Engineer: A methionine lies in the middle of this site, on a target helix that both helices of our minibinder touch. The target is a DUF2018 family protein from Sulfurimonas.

Target sequence: MAKFEALLEDEDNIFGGTPKSKYWDFHNQVSKDLAEDEFDNIVEKIAVMEAILAESNGIENIDNMIRTYVLENSAEVEHMKKNVYMELASSLLERVND

Starting binder: SSEELLESLKKQVKRFKRPLKRLVKKIGPNDPLVKLAIDLVKALVKYYKEYEEELEEEEEEEQ

Predicted complex (target, then binder):
């Protein structure tokens, strides 16, 4: 435990990829069953989010809303994607300990 | 907002702490899965520090 913060403060940083690339390295090392469960959880989240949005926006409008947001906010969306990759990685790590 | 996103990234680093410690105890610090998990955390820390610097530079240029 006490060494965790030291690992983060280690200045011997390796040239070492992005949240996306490191997520995929980790994802590819876990069992196939675990990776499939993670994807199913993502599908469930998307389905629920679409149902909630459709109640006030109409399901046919959601794709256009997303496309417009990405076009108008592309740099911010790239940061948002990196955060989501790390959320997924954290979830996988928790599941591996099960 | 950019500040909210940065704080979310810092929070994610803390979220790795307990599960990583448990994995190390379970399978040892030299297992490939542990090394990949540490690399994930290092990549996240590197990224949010770069993002934090980016935001600080934008503030200086606006002054």

How are changes to the binder judged?

Analyst: Structures and outcomes alike are computed, with nothing measured in a lab. Each variant is compared with the baseline, the best design up to that point. The methionine is the target's Met86, which initially meets binder Phe16 from the first helix and binder Leu40 and Leu44 from the second.

Engineer: What does L23T do in the first helix?

Analyst: Predicted affinity is higher. Binder Leu23 only hydrogen-bonds to target Asn97 through the backbone, while threonine bonds to Asn97 and also rests against target Leu93. With both a hydroxyl and a methyl, it probably suits a spot where polar and oily surfaces meet. Two salt bridges elsewhere disappear, but this variant becomes the baseline.

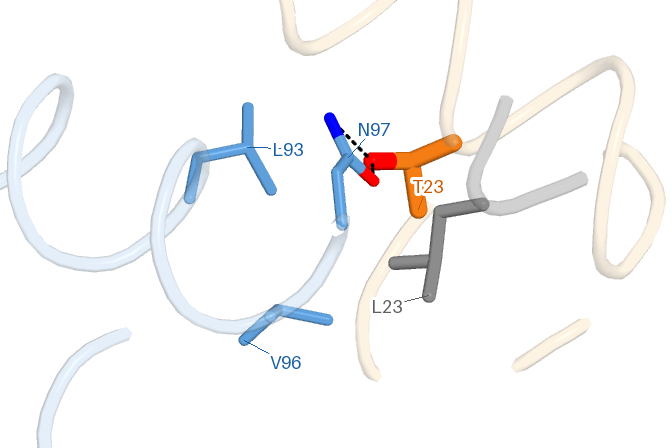
L23T beside target Leu93, Val96 and Asn97, with the old side chain gray, the new one orange and the target's residues blue. Dashes in these pictures mark polar contacts in a single prediction; the discussion ignores those that don't recur across predictions.

Engineer: And L36A with L40F, in the second helix?

Analyst: The pair is predicted to stabilize the complex, and both changes are carried forward. Binder Phe40 keeps the leucine's contacts with target Lys22, Tyr23 and Met86, and adds Tyr85 and Ala89. Binder Ala36 gives up target Gln29 but stays on Asp25 and Phe26. The ring may fill its hollow more completely, though neither change can be credited separately.

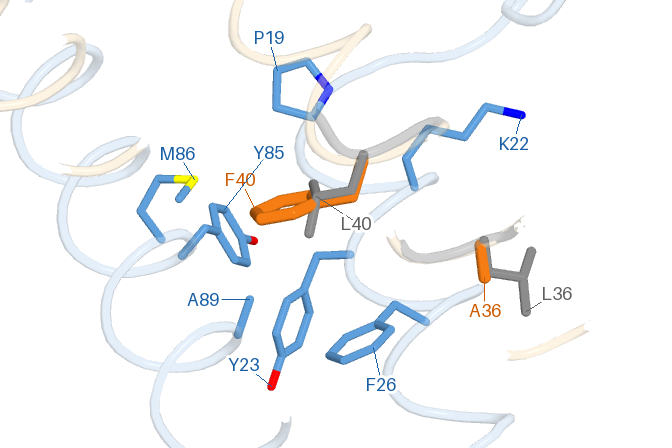
L40F and L36A, with target residues including Lys22, Tyr23, Phe26, Tyr85, Met86 and Ala89.

Engineer: How does Q12H fare?

Analyst: Predicted binding is reduced. Binder Gln12, in the first helix, hydrogen-bonds to target Asn83 and to the backbone at Asn83 and Glu87. Histidine bonds to Glu87 and still lies against Met86, but lets go of Asn83, which may be the cost on this baseline.

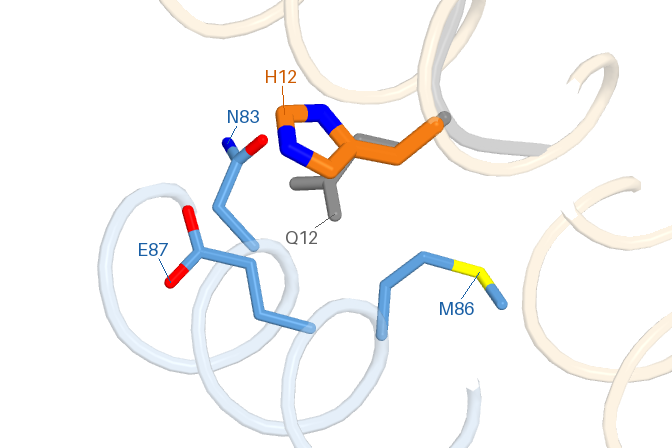
Q12H near target Asn83, Met86 and Glu87.

Engineer: What about S2K, at the start of the chain?

Analyst: It is predicted to destabilize the complex. Binder Ser2 hydrogen-bonds to target Glu76, whereas lysine finds no lasting partner, despite its complementary charge. Binder Leu9 also loses target Met86, so the penalty may reflect a wider loosening.

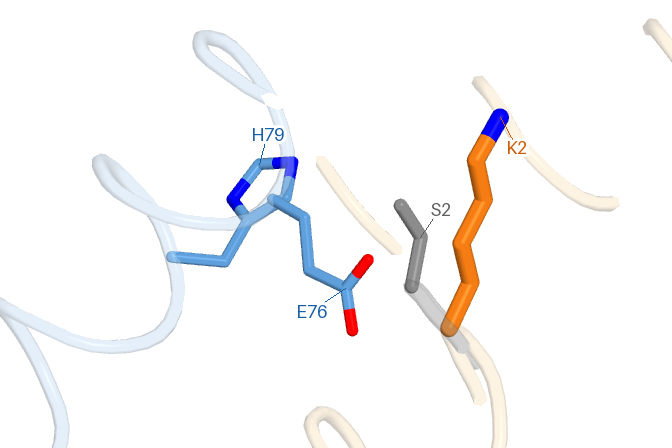
S2K with target Glu76 and His79.

Engineer: Suppose the second helix takes V41A.

Analyst: Predicted affinity is lower. Binder Val41 sits against Leu8, near the target's N-terminus, and alanine makes no consistent contact. A lone methyl is probably too short to cover that hydrophobic surface.

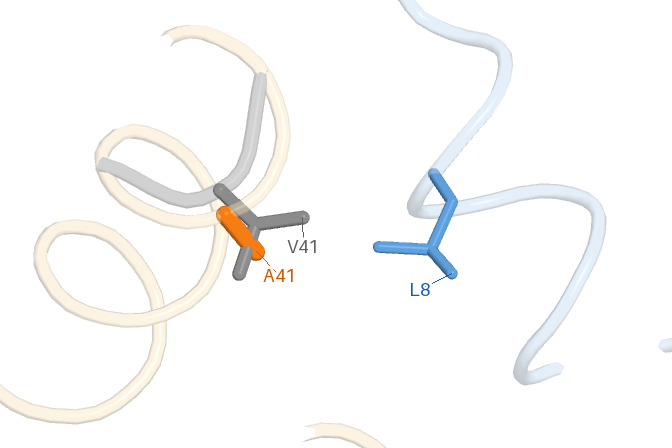
V41A next to target Leu8.

Engineer: What comes of K17L together with P32L?

Analyst: Together they give reduced predicted binding. Binder Lys17 lies along target Phe4 and Leu8, but leucine keeps only Phe4. Lysine's long carbon chain can pack as well as carry a charge, so an oilier residue need not cover more. Binder position 32 only grazes target Gln29 either way, and the two effects can't be separated.

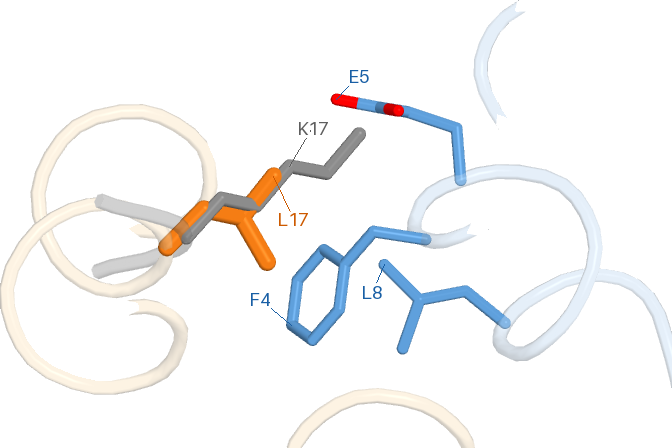
K17L with target Phe4, Glu5 and Leu8.

Engineer: And if L9M is paired with K46R?

Analyst: That variant is predicted to destabilize the complex. Binder Leu9 nestles against target Lys82, Asn83 and Met86, with a backbone hydrogen bond to Asn83; methionine trades all of this for His79. Binder Arg46 settles against target Ile14, which lysine hardly reaches. The displaced first-helix contacts are a plausible cause, though neither change is isolated.

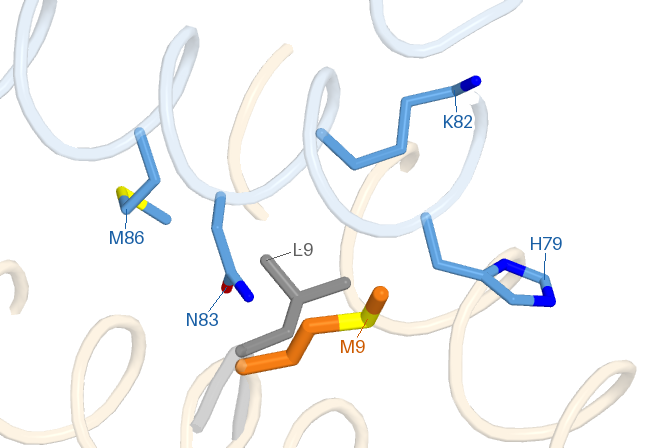
L9M among target His79, Lys82, Asn83 and Met86.

Engineer: What happens with Y47A?

Analyst: Predicted affinity is far lower. Binder Tyr47, late in the second helix, touches target Pro19, His79 and Lys82 and hydrogen-bonds to His79. Alanine stays near Pro19 and Lys82 but loses His79 entirely. Backbone bonds from binder Leu5 and Leu9 to target Asn83 go too, suggesting that the tyrosine helps seat this whole end of the binder.

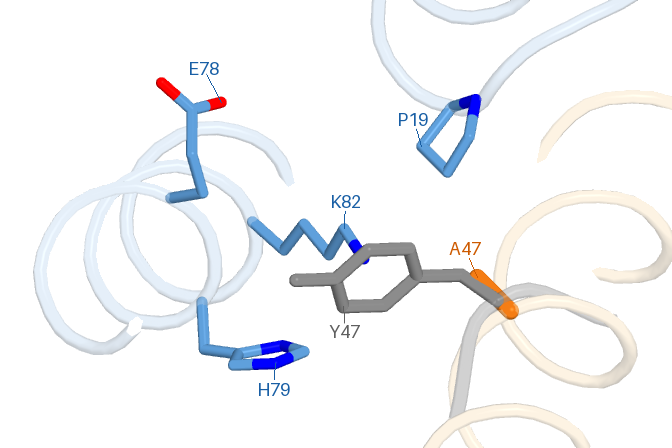
Y47A with target Pro19, Glu78, His79 and Lys82.

Engineer: How about F16L, back in the first helix?

Analyst: Predicted binding is greatly reduced. Binder Phe16 spans target Met86, Ala89, Ser90 and Leu93. Leucine misses Ala89, and binder Leu9 comes away from target Lys82 and Met86. Hydrophobicity alone seems insufficient here; the breadth of the flat ring probably matters.

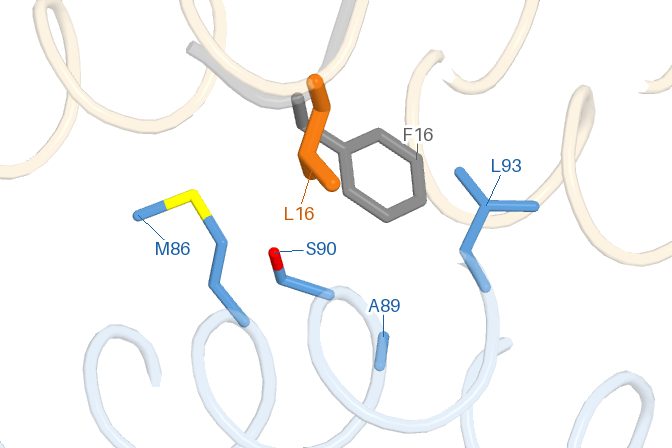
F16L against target Met86, Ala89, Ser90 and Leu93.

Engineer: What is the effect of P19L on the same helix?

Analyst: It is predicted to stabilize the complex and joins the baseline. Binder Pro19 touches target Leu93 and makes a backbone hydrogen bond with Asn97. Leucine keeps both and extends to Ser90 and Glu94, while binder Arg15 gains a hydrogen bond to target Ser90 and a salt bridge with Glu94. Wider coverage is a likely reason, and removing a proline may also let the helix form more regularly.

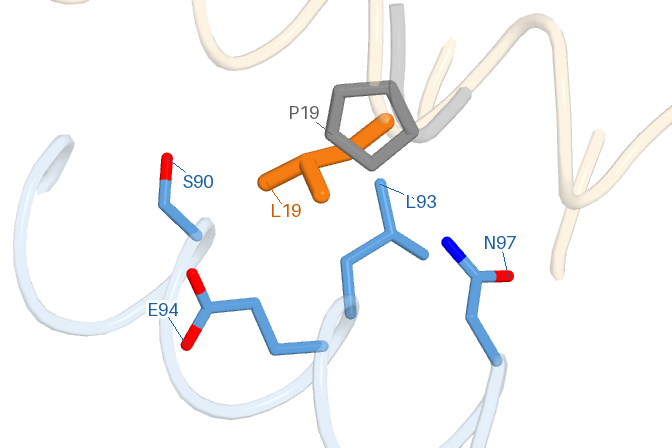
P19L with target Ser90, Leu93, Glu94 and Asn97.

Engineer: How does Q12H behave on this baseline?

Analyst: Predicted binding is essentially unchanged, so glutamine stays. Binder His12 lacks glutamine's bonds to the target backbone, but now hydrogen-bonds to both Asn83 and Glu87 and still touches Met86. Holding on to Asn83 may be why the same change is tolerated this time.

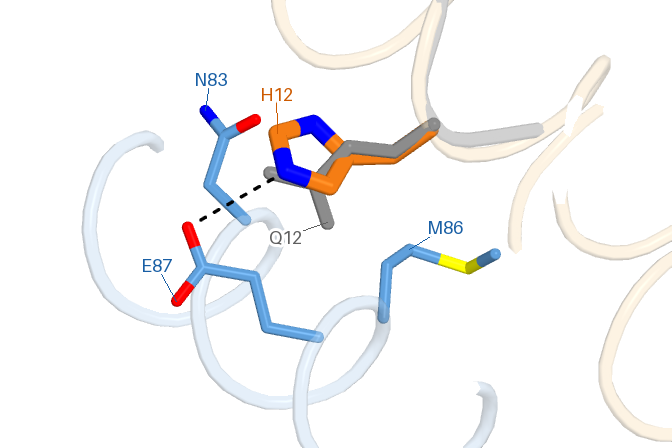
Q12H alongside target Asn83, Met86 and Glu87.

Engineer: What if L19P is combined with Y47D?

Analyst: Predicted affinity is lower. Restoring binder Pro19 gives up target Ser90 and Glu94, and binder Arg15 loses its bonds to them. Binder Asp47 forms a salt bridge with target Lys82 but abandons His79. Either change could be responsible, and the new charge pair doesn't make up the loss.

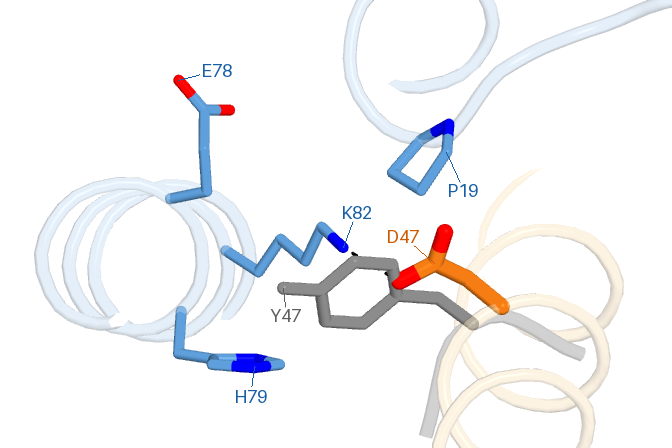
Y47D near target Pro19, Glu78, His79 and Lys82.

Engineer: And F16L alongside I38R?

Analyst: The combination is predicted to destabilize the complex. Binder Leu16 keeps target Ala89 and Ser90 but loses Met86 and Leu93, again covering less than phenylalanine. Binder Ile38 lies on target Leu7 and Leu8, an oily patch where the charged arginine finds no stable hold. F16L lowers predicted affinity by itself on the earlier baseline, so arginine's share is unclear.

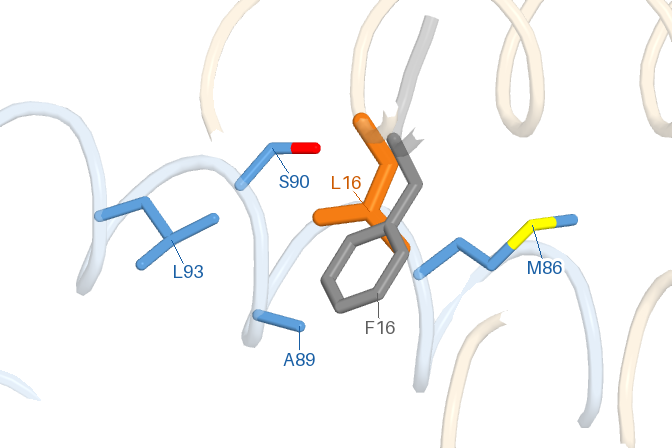
F16L with target Met86, Ala89, Ser90 and Leu93.

Engineer: What does Y51F do, further along the second helix?

Analyst: It leaves predicted binding about the same, and the baseline stands. Either ring at binder position 51 rests on target His79. The tyrosine makes no hydrogen bond to the target, so its hydroxyl appears dispensable.

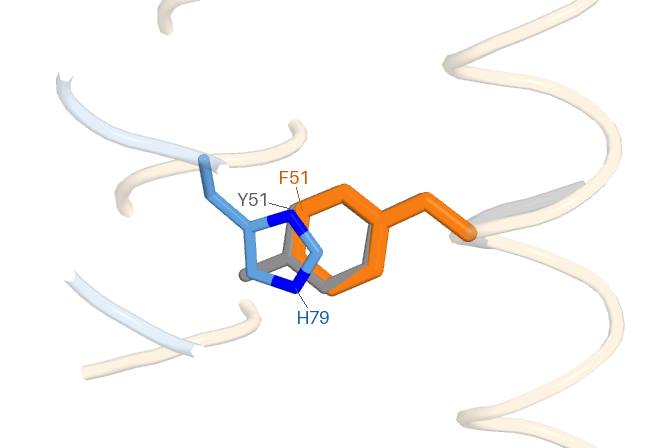
Y51F beside target His79.

Engineer: How does L33I compare, at the other end of that helix?

Analyst: Predicted affinity hardly moves, and leucine is kept. Binder Leu33 touches target Phe26, Gln29, Val30 and Val96, while isoleucine retains only Gln29. The contacts don't explain why that loss costs so little.

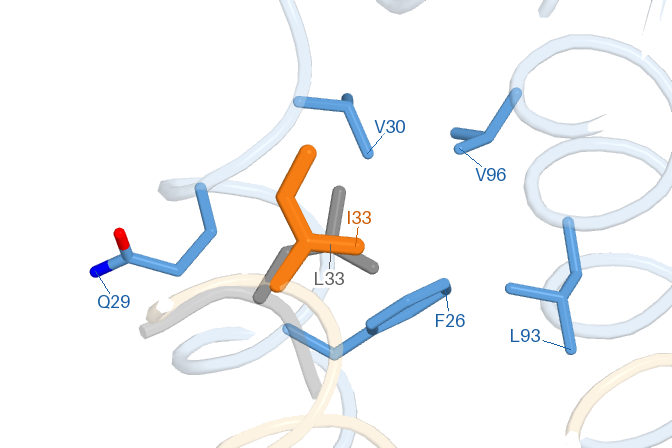
L33I with target Phe26, Gln29, Val30, Leu93 and Val96.

Engineer: What about Q12H with K21R?

Analyst: Predicted binding is effectively unchanged, and neither is adopted. Binder His12 again bonds to target Asn83 and Glu87. Binder Arg21 keeps lysine's contact with target Phe4, reaches Met1 and forms a salt bridge with Glu5. Since Q12H alone is neutral on this baseline, that bridge seems to add little, as is common for charge pairs exposed to water.

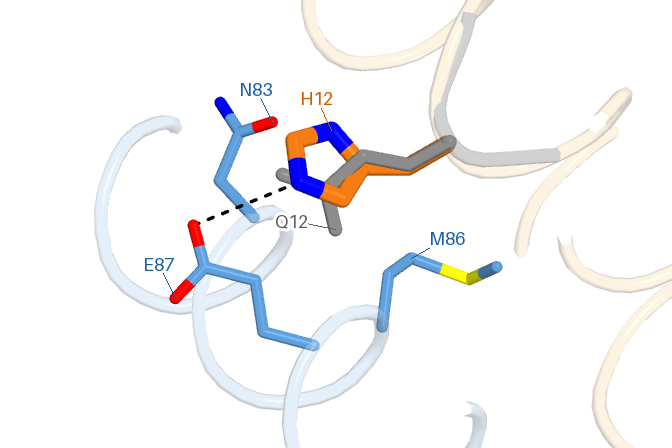
Q12H with target Asn83, Met86 and Glu87.

Engineer: And D39N, in the middle of the second helix?

Analyst: Predicted affinity stays level, so the baseline keeps aspartate. Binder Asp39 leans on target Lys22, and asparagine only brushes it. The starting design's salt bridge between them is already absent from this baseline, which may be why the charge is expendable.

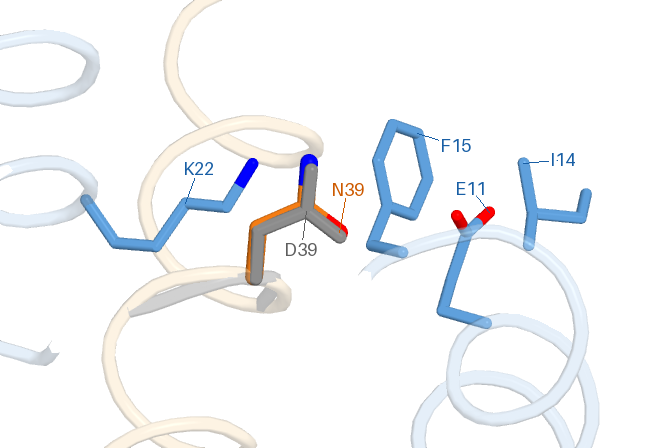
D39N near target Glu11, Ile14, Phe15 and Lys22.

Engineer: What happens when Q12N accompanies L33I?

Analyst: The pair is predicted neither to stabilize nor to destabilize the complex, and the baseline holds. Binder Asn12, shorter than glutamine, loses the bonds to the target backbone but keeps a hydrogen bond to Asn83 and contact with Met86. Binder Ile33 again touches only target Gln29. This fits the idea that reaching target Asn83 is what counts at binder position 12.

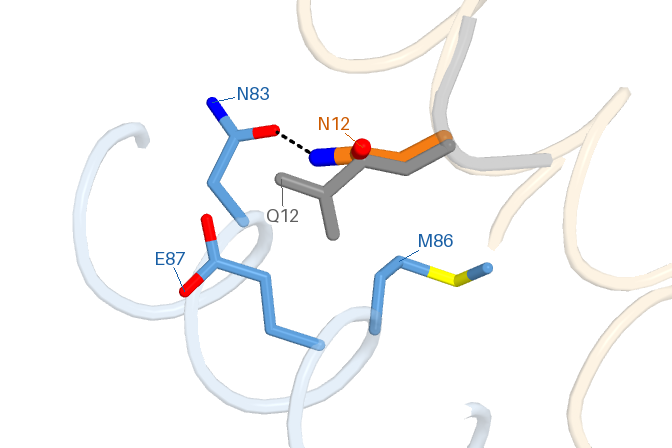
Q12N beside target Asn83, Met86 and Glu87.

Engineer: How does Y47R fare?

Analyst: Predicted binding is reduced, so tyrosine stays. Binder Arg47 still touches target Pro19 and Lys82 but, like alanine and aspartate, loses His79. Length apparently can't replace the ring and its hydrogen bond, and a positive charge beside Lys82 may be unwelcome too.

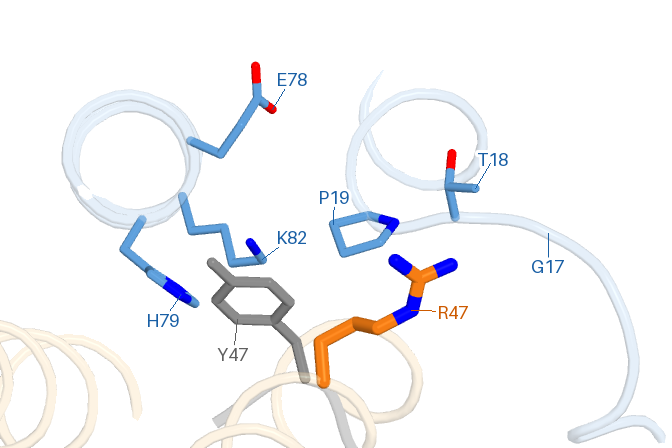
Y47R with target residues including Pro19, Glu78, His79 and Lys82.

Engineer: Which design comes out best overall?

Analyst: The one carrying L23T, L36A, L40F and P19L. Its predicted affinity is far higher than the starting design's, and its interface is modelled with confidence.

Final binder: SSEELLESLKKQVKRFKRLLKRTVKKIGPNDPLVKAAIDFVKALVKYYKEYEEELEEEEEEEQ

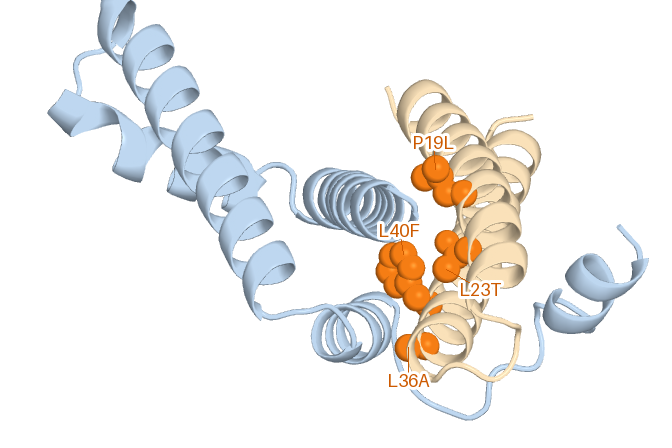
The whole final complex, with the target pale blue, the binder pale orange and the side chains that differ from the start as orange spheres.

Engineer: So what does this target want from a binder?

Analyst: The predictions favor broad side chains along the target helix running from His79 to Asn97. Two binder aromatics matter most: Phe16 across target Met86, Ala89, Ser90 and Leu93, and Tyr47 hydrogen-bonded to target His79. Binder Phe40 beside target Tyr85 is favored too, at least in combination with binder Ala36.

Near target Leu93 and Asn97, they favor leucine over proline at binder position 19 and a small hydrogen-bonding threonine at 23. At target Asn83, they favor a polar binder residue 12 that can bond to it, with binder Leu9 close by. Binder Ser2 is preferred to lysine, and binder Val41 and probably Ile38 are best left hydrophobic and full-sized, facing the target's Leu7 and Leu8 patch.

Binder positions 33, 39 and 51 tolerate the conservative changes tried. What the predictions argue against is shrinking the two main aromatics, giving up the contact between binder position 47 and target His79, or counting on a new salt bridge to replace close packing.